# Fitting a minibinder to the strand edge of SecB

An exposed β-strand edge poses an awkward chemical problem. Its backbone offers hydrogen bonds to almost any partner strand, so specificity has to come from side chains that suit the surrounding mix of charged and oily groups. Here that edge belonged to SecB, a protein-export chaperone from Alphaproteobacteria, and the binder was a 64-residue miniprotein. All structures and binding outcomes were computed, not measured.

Target sequence: MVDKKANGTAAPETQVQAPLVVNAQYVKDLSFENPAPLANIMNNEERPSISIHIEAQAHNIAEQSFEVVLRIRVDAKRKEAQVFLLDLEYAGAFTIGSEVPEEYIRPILMIECPRILFPFARNIVAMTTQEGGYPALLLTPVDFADLYQRQAAQEPAQEEKTQQDKASDQEIIQ

Starting binder: SYEELAEIIKARLKEAGVKGEIKSYEDEDGNLVIYYEEDGIIYYLIIDPDGEFRLAEEIKKEDW

In silico complex, binder last:
């Protein structure tokens, strides 16, 4: 019955239609190592190479409540010499609505939650590198859906693996 | 063994369409790391000693 009843149009559907709530966001850990800033800032002959490592993890806090951690590690080097190292864990606490089917919980945590967190983490990386005396490093967008799908394709299926994986592959379970 | 697990995962990745070379090693924390490059991005599939999977990506910027 998609014809609205008019008098019941607001609160119950709105509360039911909040499948994801952001309860908090925070820097969980930030380390920045900048061992020789003056020498590195003044050395313009050899531009550093930058490696940017990005991953997301999710942990259950309580019923329907999860922490998602977006870890970003930036390693800047000239050949083998460290220019700077930035290691950020940016996290959020999320509540997933009880009406969300079980099979969608993991994709929400690994795709939607990192998407929400990423712009904030991106800004921290840009600000930290800039305050380190370098050009601000602006991270390019991450396709978290693609990243999650690559991971999920290699993991055992949850329902099928419960007893089967323990029995069939001892090296994994040890 | 890590060697057996790595070969299984490499085979799955090739079947899924990964065209480049797929490499593996054990990192300092005892994780099995399997990685490959696709369209300029390096993907790391990391399996810890408890068998938990995670994926990371790495982007390199030369002359930043």
């Amino acid at each position: 019955m998609v014809d609205k009843k008019a008098n019941g149009t607001a609160a119950p559907e709105t509360q039911v239609q909040a499948p994801l709530v952001v309860n908090a966001q925070y820097v969980k850990d930030l380390s920045f190592e900048n061992p020789a800033p003056l020498a590195n800032i003044m050395n313009n002959e050899e531009r550093p190479s930058i490696s940017i490592h990005i991953e997301a993890q999710a942990h259950n806090i309580a019923e329907q409540s999860f922490e998602v951690v977006l870890r970003i590690r930036v390693d800047a080097k000239r050949k083998e010499a460290q220019v700077f190292l930035l290691d950020l864990e940016y996290a959020g606490a999320f509540t997933i609505g009880s009406e969300v089917p079980e099979e969608y919980i993991r994709p929400i945590l690994m795709i939607e939650c990192p998407r929400i967190l990423f712009p904030f983490a991106r800004n921290i990386v840009a600000m930290t590198t800039q305050e380190g005396g370098y050009p601000a490093l602006l991270l390019t967008p991450v396709d978290f859906a693609d990243l999650y799908q690559r991971q999920a394709a290699q993991e055992p299926a949850q329902e099928e693996k419960t007893q089967q994986d323990k029995a069939s592959d001892q090296e994994i379970i040890q | 063994s890590y060697e057996e697990l790595a070969e299984i995962i490499k085979a799955r990745l090739k079947e899924a369409g990964v065209k480049g070379e797929i490499k593996s090693y054990e990192d300092e924390d005892g994780n099995l790391v399997i990685y490959y490059e696709e369209d300029g991005i390096i993907y790391y599939l990391i399996i810890d000693p408890d068998g938990e999977f995670r994926l990371a990506e790495e982007i390199k910027k030369e002359d930043w």

Each candidate was made from the current lead, meaning the best design up to that point.

## The paired strand and the neighbouring helix

K61I replaced a lysine on the binder's fourth strand that hydrogen-bonded, backbone to backbone, with target Ile50 and rested against target Ile52. The binder with K61I was a stronger predicted hit than the starting design and became the current lead. Ile61 kept the backbone bond, and binder Asp63 gained another with target Pro48. Isoleucine favors strand geometry, which may have helped extend the pairing.

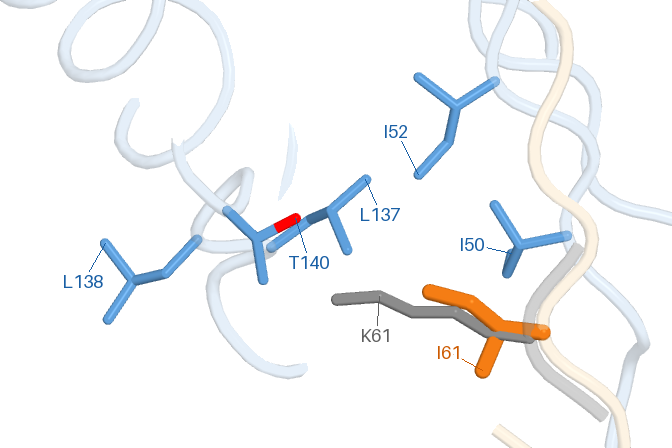
K61I near target Ile50 and Ile52, with the old side chain in gray, the new one in orange and target residues in blue. In every panel, a dashed line is a polar contact in that particular model; the text follows the consensus of the predictions, so the two can differ.

Y36Q+L55H changed a tyrosine that hydrogen-bonded to target Arg150 and a leucine lying against target Leu147, Arg150 and Gln151. The pair rendered the binder far less potent in the prediction and was dropped. No reliable bound arrangement emerged. Shortening the tyrosine and putting a polar ring in the leucine's place could each have loosened the hold on this helix.

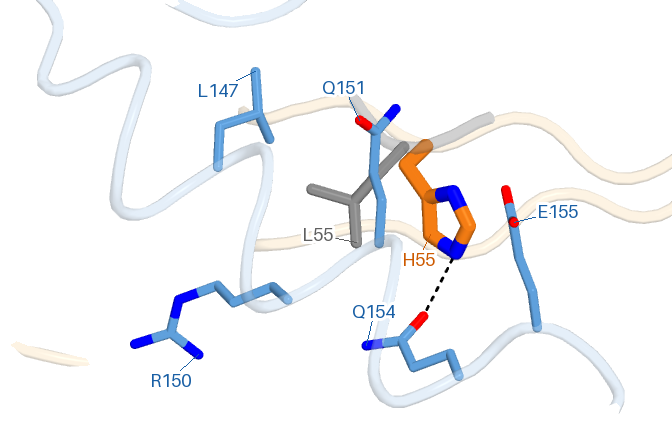
L55H beside target Leu147, Arg150 and Gln151.

F53K+A56G removed a phenylalanine that touched target Gln154, Glu155 and Pro156 and bonded through its backbone to Gln151, plus an alanine against target His53 and Glu55. The way I read it, this was a predicted gain for binding, and both replacements were kept. Binder Lys53 formed a salt bridge with target Glu155. Binder Gly56 made little contact, but binder Tyr44 now engaged target His53 and Glu55. The charge pairing, the space freed for the tyrosine, or both could have helped.

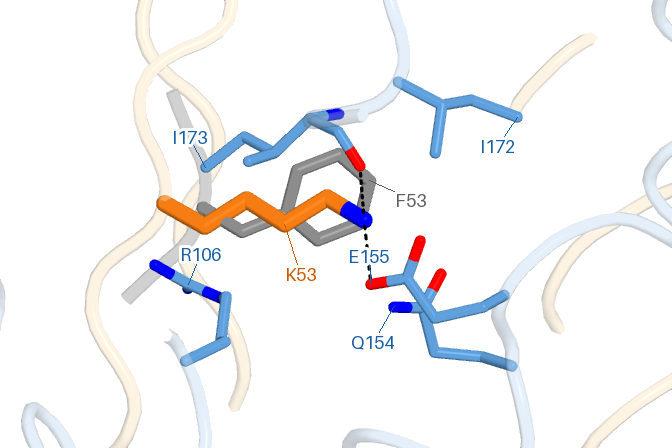
F53K with target Gln154 and Glu155, the old binder overlaid on the new pose.

L55I+E58L altered a leucine that paired with the backbone of target Ala56 and nestled among target Met110, Leu147, Tyr148 and Gln151, along with a glutamate hydrogen-bonded to target Ser51 and His53. This candidate was a stronger computed hit than the current lead and took its place. Binder Ile55 retained the leucine's partners, while binder Leu58 lay against the same serine and histidine without hydrogen bonds. Better strand propensity and nonpolar packing were plausible contributors, though neither was isolated.

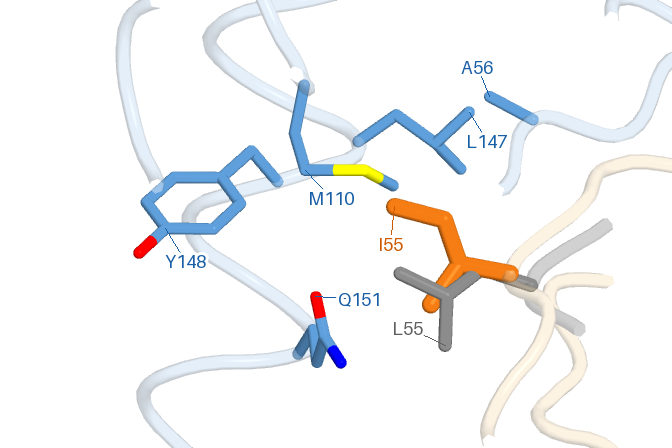
L55I among target Ala56, Met110, Leu147, Tyr148 and Gln151.

D29T+K60S involved a loop aspartate that grazed target Gln174 and a lysine that grazed target Ile50 and Ser51. It left the modelled binder neither more nor less potent and was not kept. The threonine found no steady partner and the serine stayed marginal, suggesting that little depended on either side chain.

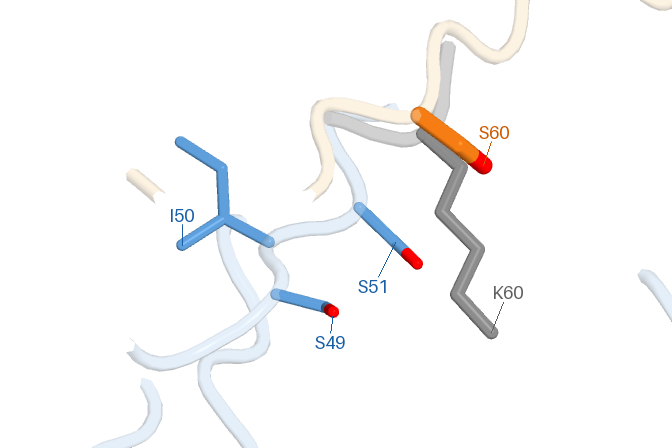
K60S alongside target Ser49, Ile50 and Ser51.

I55Y+K60L exchanged that same lysine and the isoleucine seated against target Met110, Leu147, Tyr148 and Gln151. To my eye it was a non-event for predicted binding, so the current lead stayed. The binder shifted, and its Tyr55 gave up the hydrophobic patch and strand bond for hydrogen bonds to target Gln154 and Glu155. Binder Leu60 met target Ser51. The new contacts may have roughly repaid the lost ones.

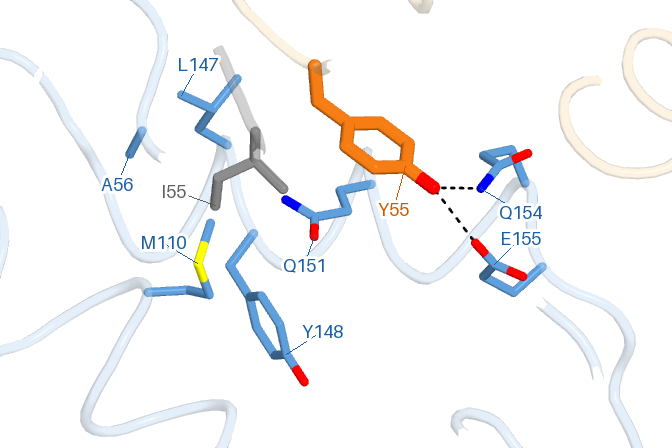
I55Y with target Met110, Leu147, Gln151, Gln154 and Glu155.

## The binder's second strand and helix

D29Y+E38L replaced the aspartate near target Gln174 and a glutamate salt-bridged to target Arg150. The resulting binder was a weaker predicted hit than the current lead and was set aside. Its Tyr29 had no lasting contact, and its Leu38 only brushed the arginine. The lost salt bridge seemed the likelier cause, since position 29 had already tolerated threonine.

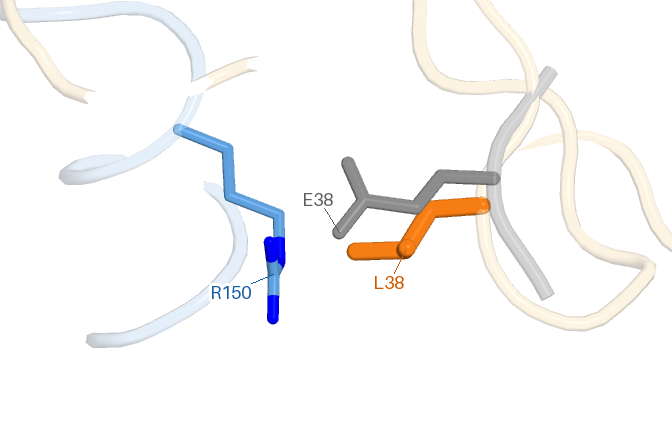
E38L next to target Arg150.

L13P+Y35F changed a helix leucine lightly touching target Arg150, Ala153 and Gln154, and a tyrosine that bonded to the backbone of target Gln170 and leaned on Ile172. Together they made the binder far less potent by computation and were discarded. The complex could not be modelled with confidence. Proline probably disrupted the helix, although phenylalanine also lacks the tyrosine's hydrogen-bonding hydroxyl.

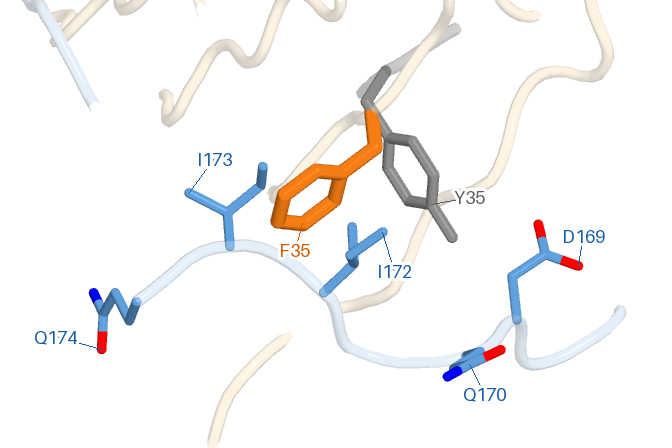
Y35F near target Gln170 and Ile172, the variant overlaid on the earlier design's pose.

E3M removed a helix glutamate that formed a salt bridge with target Lys166. I saw a non-event for modelled binding, and the glutamate stayed. Methionine lay against target Asp165 and Lys166, so either packing compensated or this bridge had been worth little.

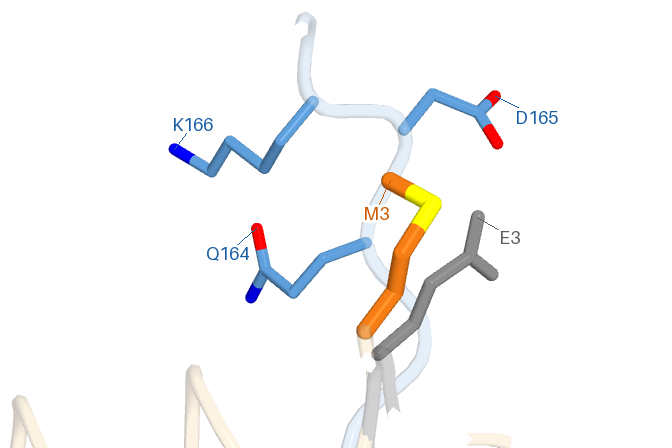
E3M beside target Gln164, Asp165 and Lys166.

E3D+E57S shortened that same partner of target Lys166 and replaced a glutamate whose backbone paired with target Ile54. This binder was predicted to be a hit comparable to the current lead and was not adopted. The aspartate only skimmed target Thr162, Gln164 and Asp165, again suggesting a dispensable bridge. The serine preserved the strand pairing, which apparently did not need a long side chain.

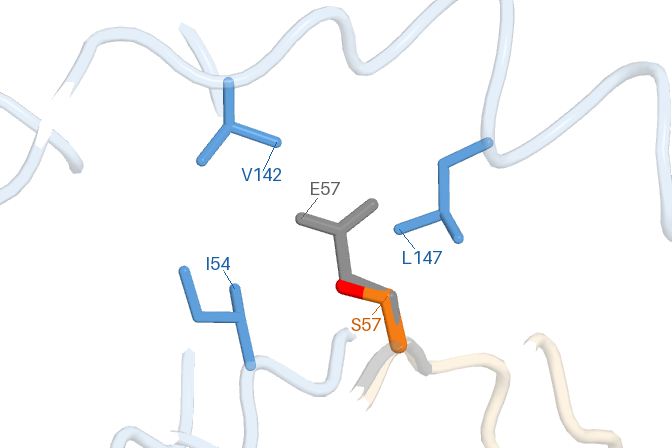
E57S with target Ile54, Val142 and Leu147.

## The two ends of the strand pairing

W64V replaced the binder's terminal tryptophan, which sat among target Pro48, Ile50, Phe84, Tyr134, Pro135 and Leu137 and made backbone hydrogen bonds to Arg47 and Pro48. It rendered the binder far less potent in the model and was rejected. Valine managed only a glancing contact with target Arg47, and the binder moved. Most likely it was too small to span the hydrophobic cluster that the broad indole ring had covered.

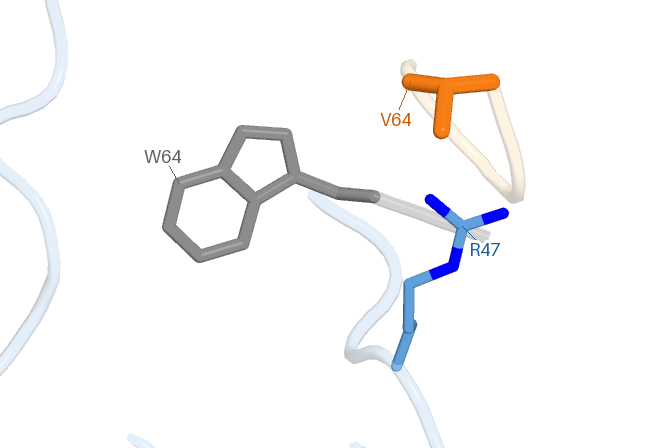
W64V near target Arg47, the old binder overlaid on the new pose.

R12Q+L13W changed two helix neighbours, an arginine resting on target Gln154 and Pro156 and the leucine just reaching target Arg150, Ala153 and Gln154. As I saw it, this was a gain for expected binding, and it became the current lead. Binder Gln12 hydrogen-bonded to the backbone of target Gln154, while binder Trp13 settled against target Gln151. A few contacts elsewhere disappeared, but the new bond, the larger ring, or both apparently outweighed them.

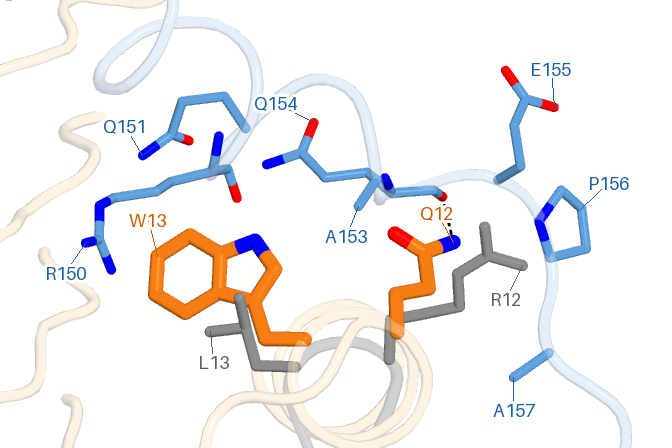
R12Q+L13W with target Arg150, Gln151, Gln154 and Pro156.

## The binder's sheet and the target's tail

Y44E+I46V replaced a tyrosine that hydrogen-bonded to target His53 and Glu55 and contacted Ile173, plus an isoleucine at the fringe of target Glu55 and Ile173. The binder carrying both was a far weaker predicted hit than the current lead, which stood. It shifted position, and neither new residue held a contact. I suspected the loss of the tyrosine, compounded by placing an acid near target Glu55, though the valine may have contributed.

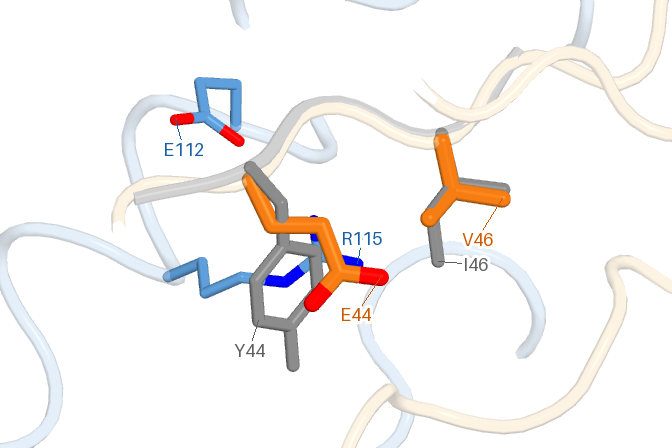
Y44E+I46V with target Glu112 and Arg115, the old binder overlaid on the new pose.

Y25R+L45Q changed a tyrosine that lay on target Gln170 and Glu171 and bonded to the backbone of Ile172 and Ile173, together with a leucine against target Gln151. The pair lowered the binder's computed potency and was not retained. In a shifted pose, binder Arg25 scarcely reached target Ile173, while binder Gln45 added a hydrogen bond to target Gln151. That bond probably could not offset the weaker hold on the tail.

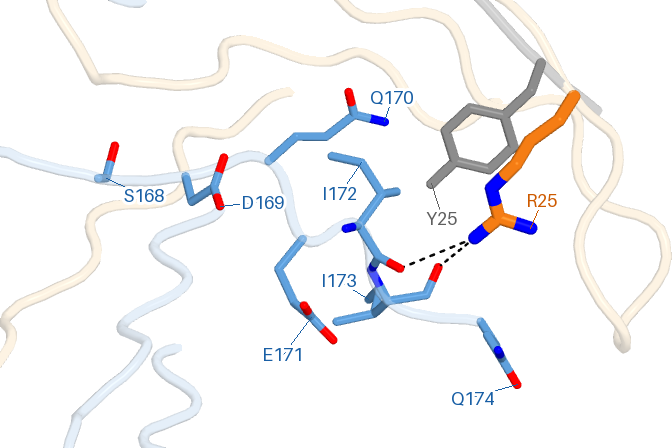
Y25R beside target Gln170, Glu171, Ile172 and Ile173.

G56Q+I61K added a side chain where glycine had faintly contacted target Ile54, Glu55 and Leu147, and restored lysine where isoleucine paired with and rested on target Ile50. I read it as a large loss for predicted binding, and the current lead remained. With no trustworthy pose, contacts could not explain the result. Glutamine may have crowded the space used by binder Tyr44, while lysine reversed an earlier favorable replacement.

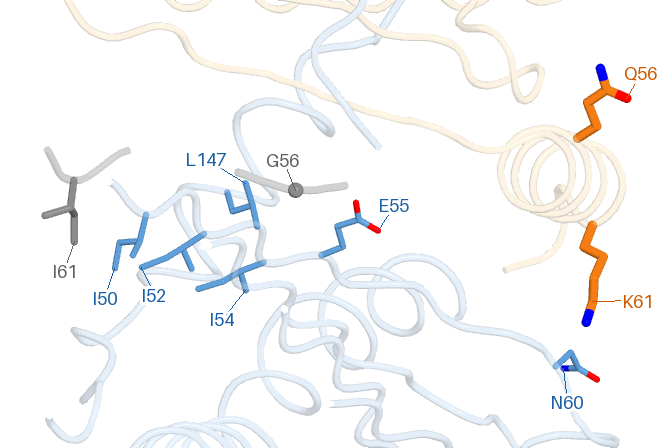
G56Q+I61K near target Ile50, Ile52, Ile54 and Glu55, the variant overlaid on the earlier design's pose.

Y25I+L58S exchanged the tyrosine spanning target Gln170 to Ile173 and the leucine against target Ser51 and His53. This candidate was a far weaker modelled hit than the current lead and was dropped. The binder repositioned, its Ile25 losing steady contact and its Ser58 only grazing target Ile52 and His53. Weakening the tail and strand contacts together may explain the size of the loss.

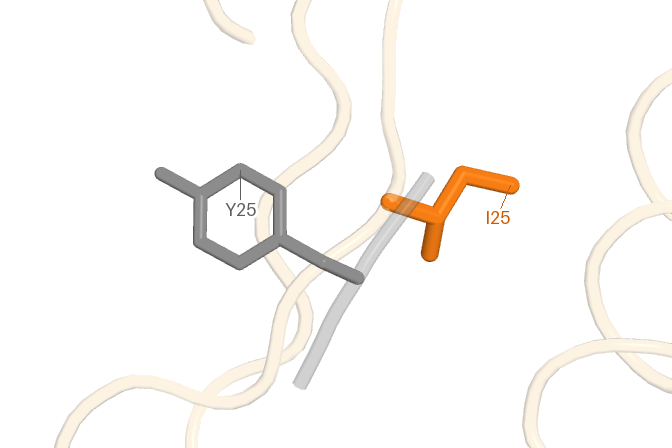
Y25I, with the old binder overlaid on the new pose and no target residue close enough to draw.

## The interface as a whole

The best design was the candidate that introduced R12Q+L13W. It carried R12Q+L13W+F53K+L55I+A56G+E58L+K61I, had a confidently modelled interface, and was predicted to bind far better than the start.

Final binder: SYEELAEIIKAQWKEAGVKGEIKSYEDEDGNLVIYYEEDGIIYYLIIDPDGEKRIGELIKIEDW

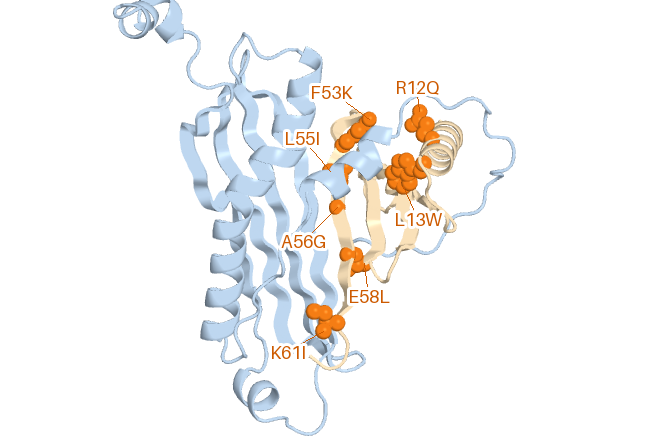
The final complex, with the target in pale blue, the binder in pale orange and side chains that differ from the start as orange spheres.

The predictions favored a binder strand paired along target Ile50 to Ala56 and ending in a large aromatic, binder Trp64, set into the hydrophobic cluster around target Phe84 and Tyr134. That tryptophan and the preference for isoleucine over lysine at binder position 61 had the cleanest support, because each was tested alone. Paired replacements pointed to lysine at binder position 53, isoleucine at 55, glycine at 56 and leucine at 58.

Against the target's helix, the models favored an acid at binder position 38 for target Arg150, with binder Gln12 and Trp13 meeting target Gln154 and Gln151. Binder tyrosines 25, 35 and 44 supplied both ring surface and hydrogen bonds around the target's tail and strand edge. Binder positions 3, 57 and 60 tolerated what was tried.

The changes to avoid, by these predictions, were shrinking binder Trp64 and, with less certainty about individual blame, replacing those tyrosines, removing the charge at binder position 38, putting proline in the helix, or introducing glutamine at 56, serine at 58 or the Y36Q+L55H pair.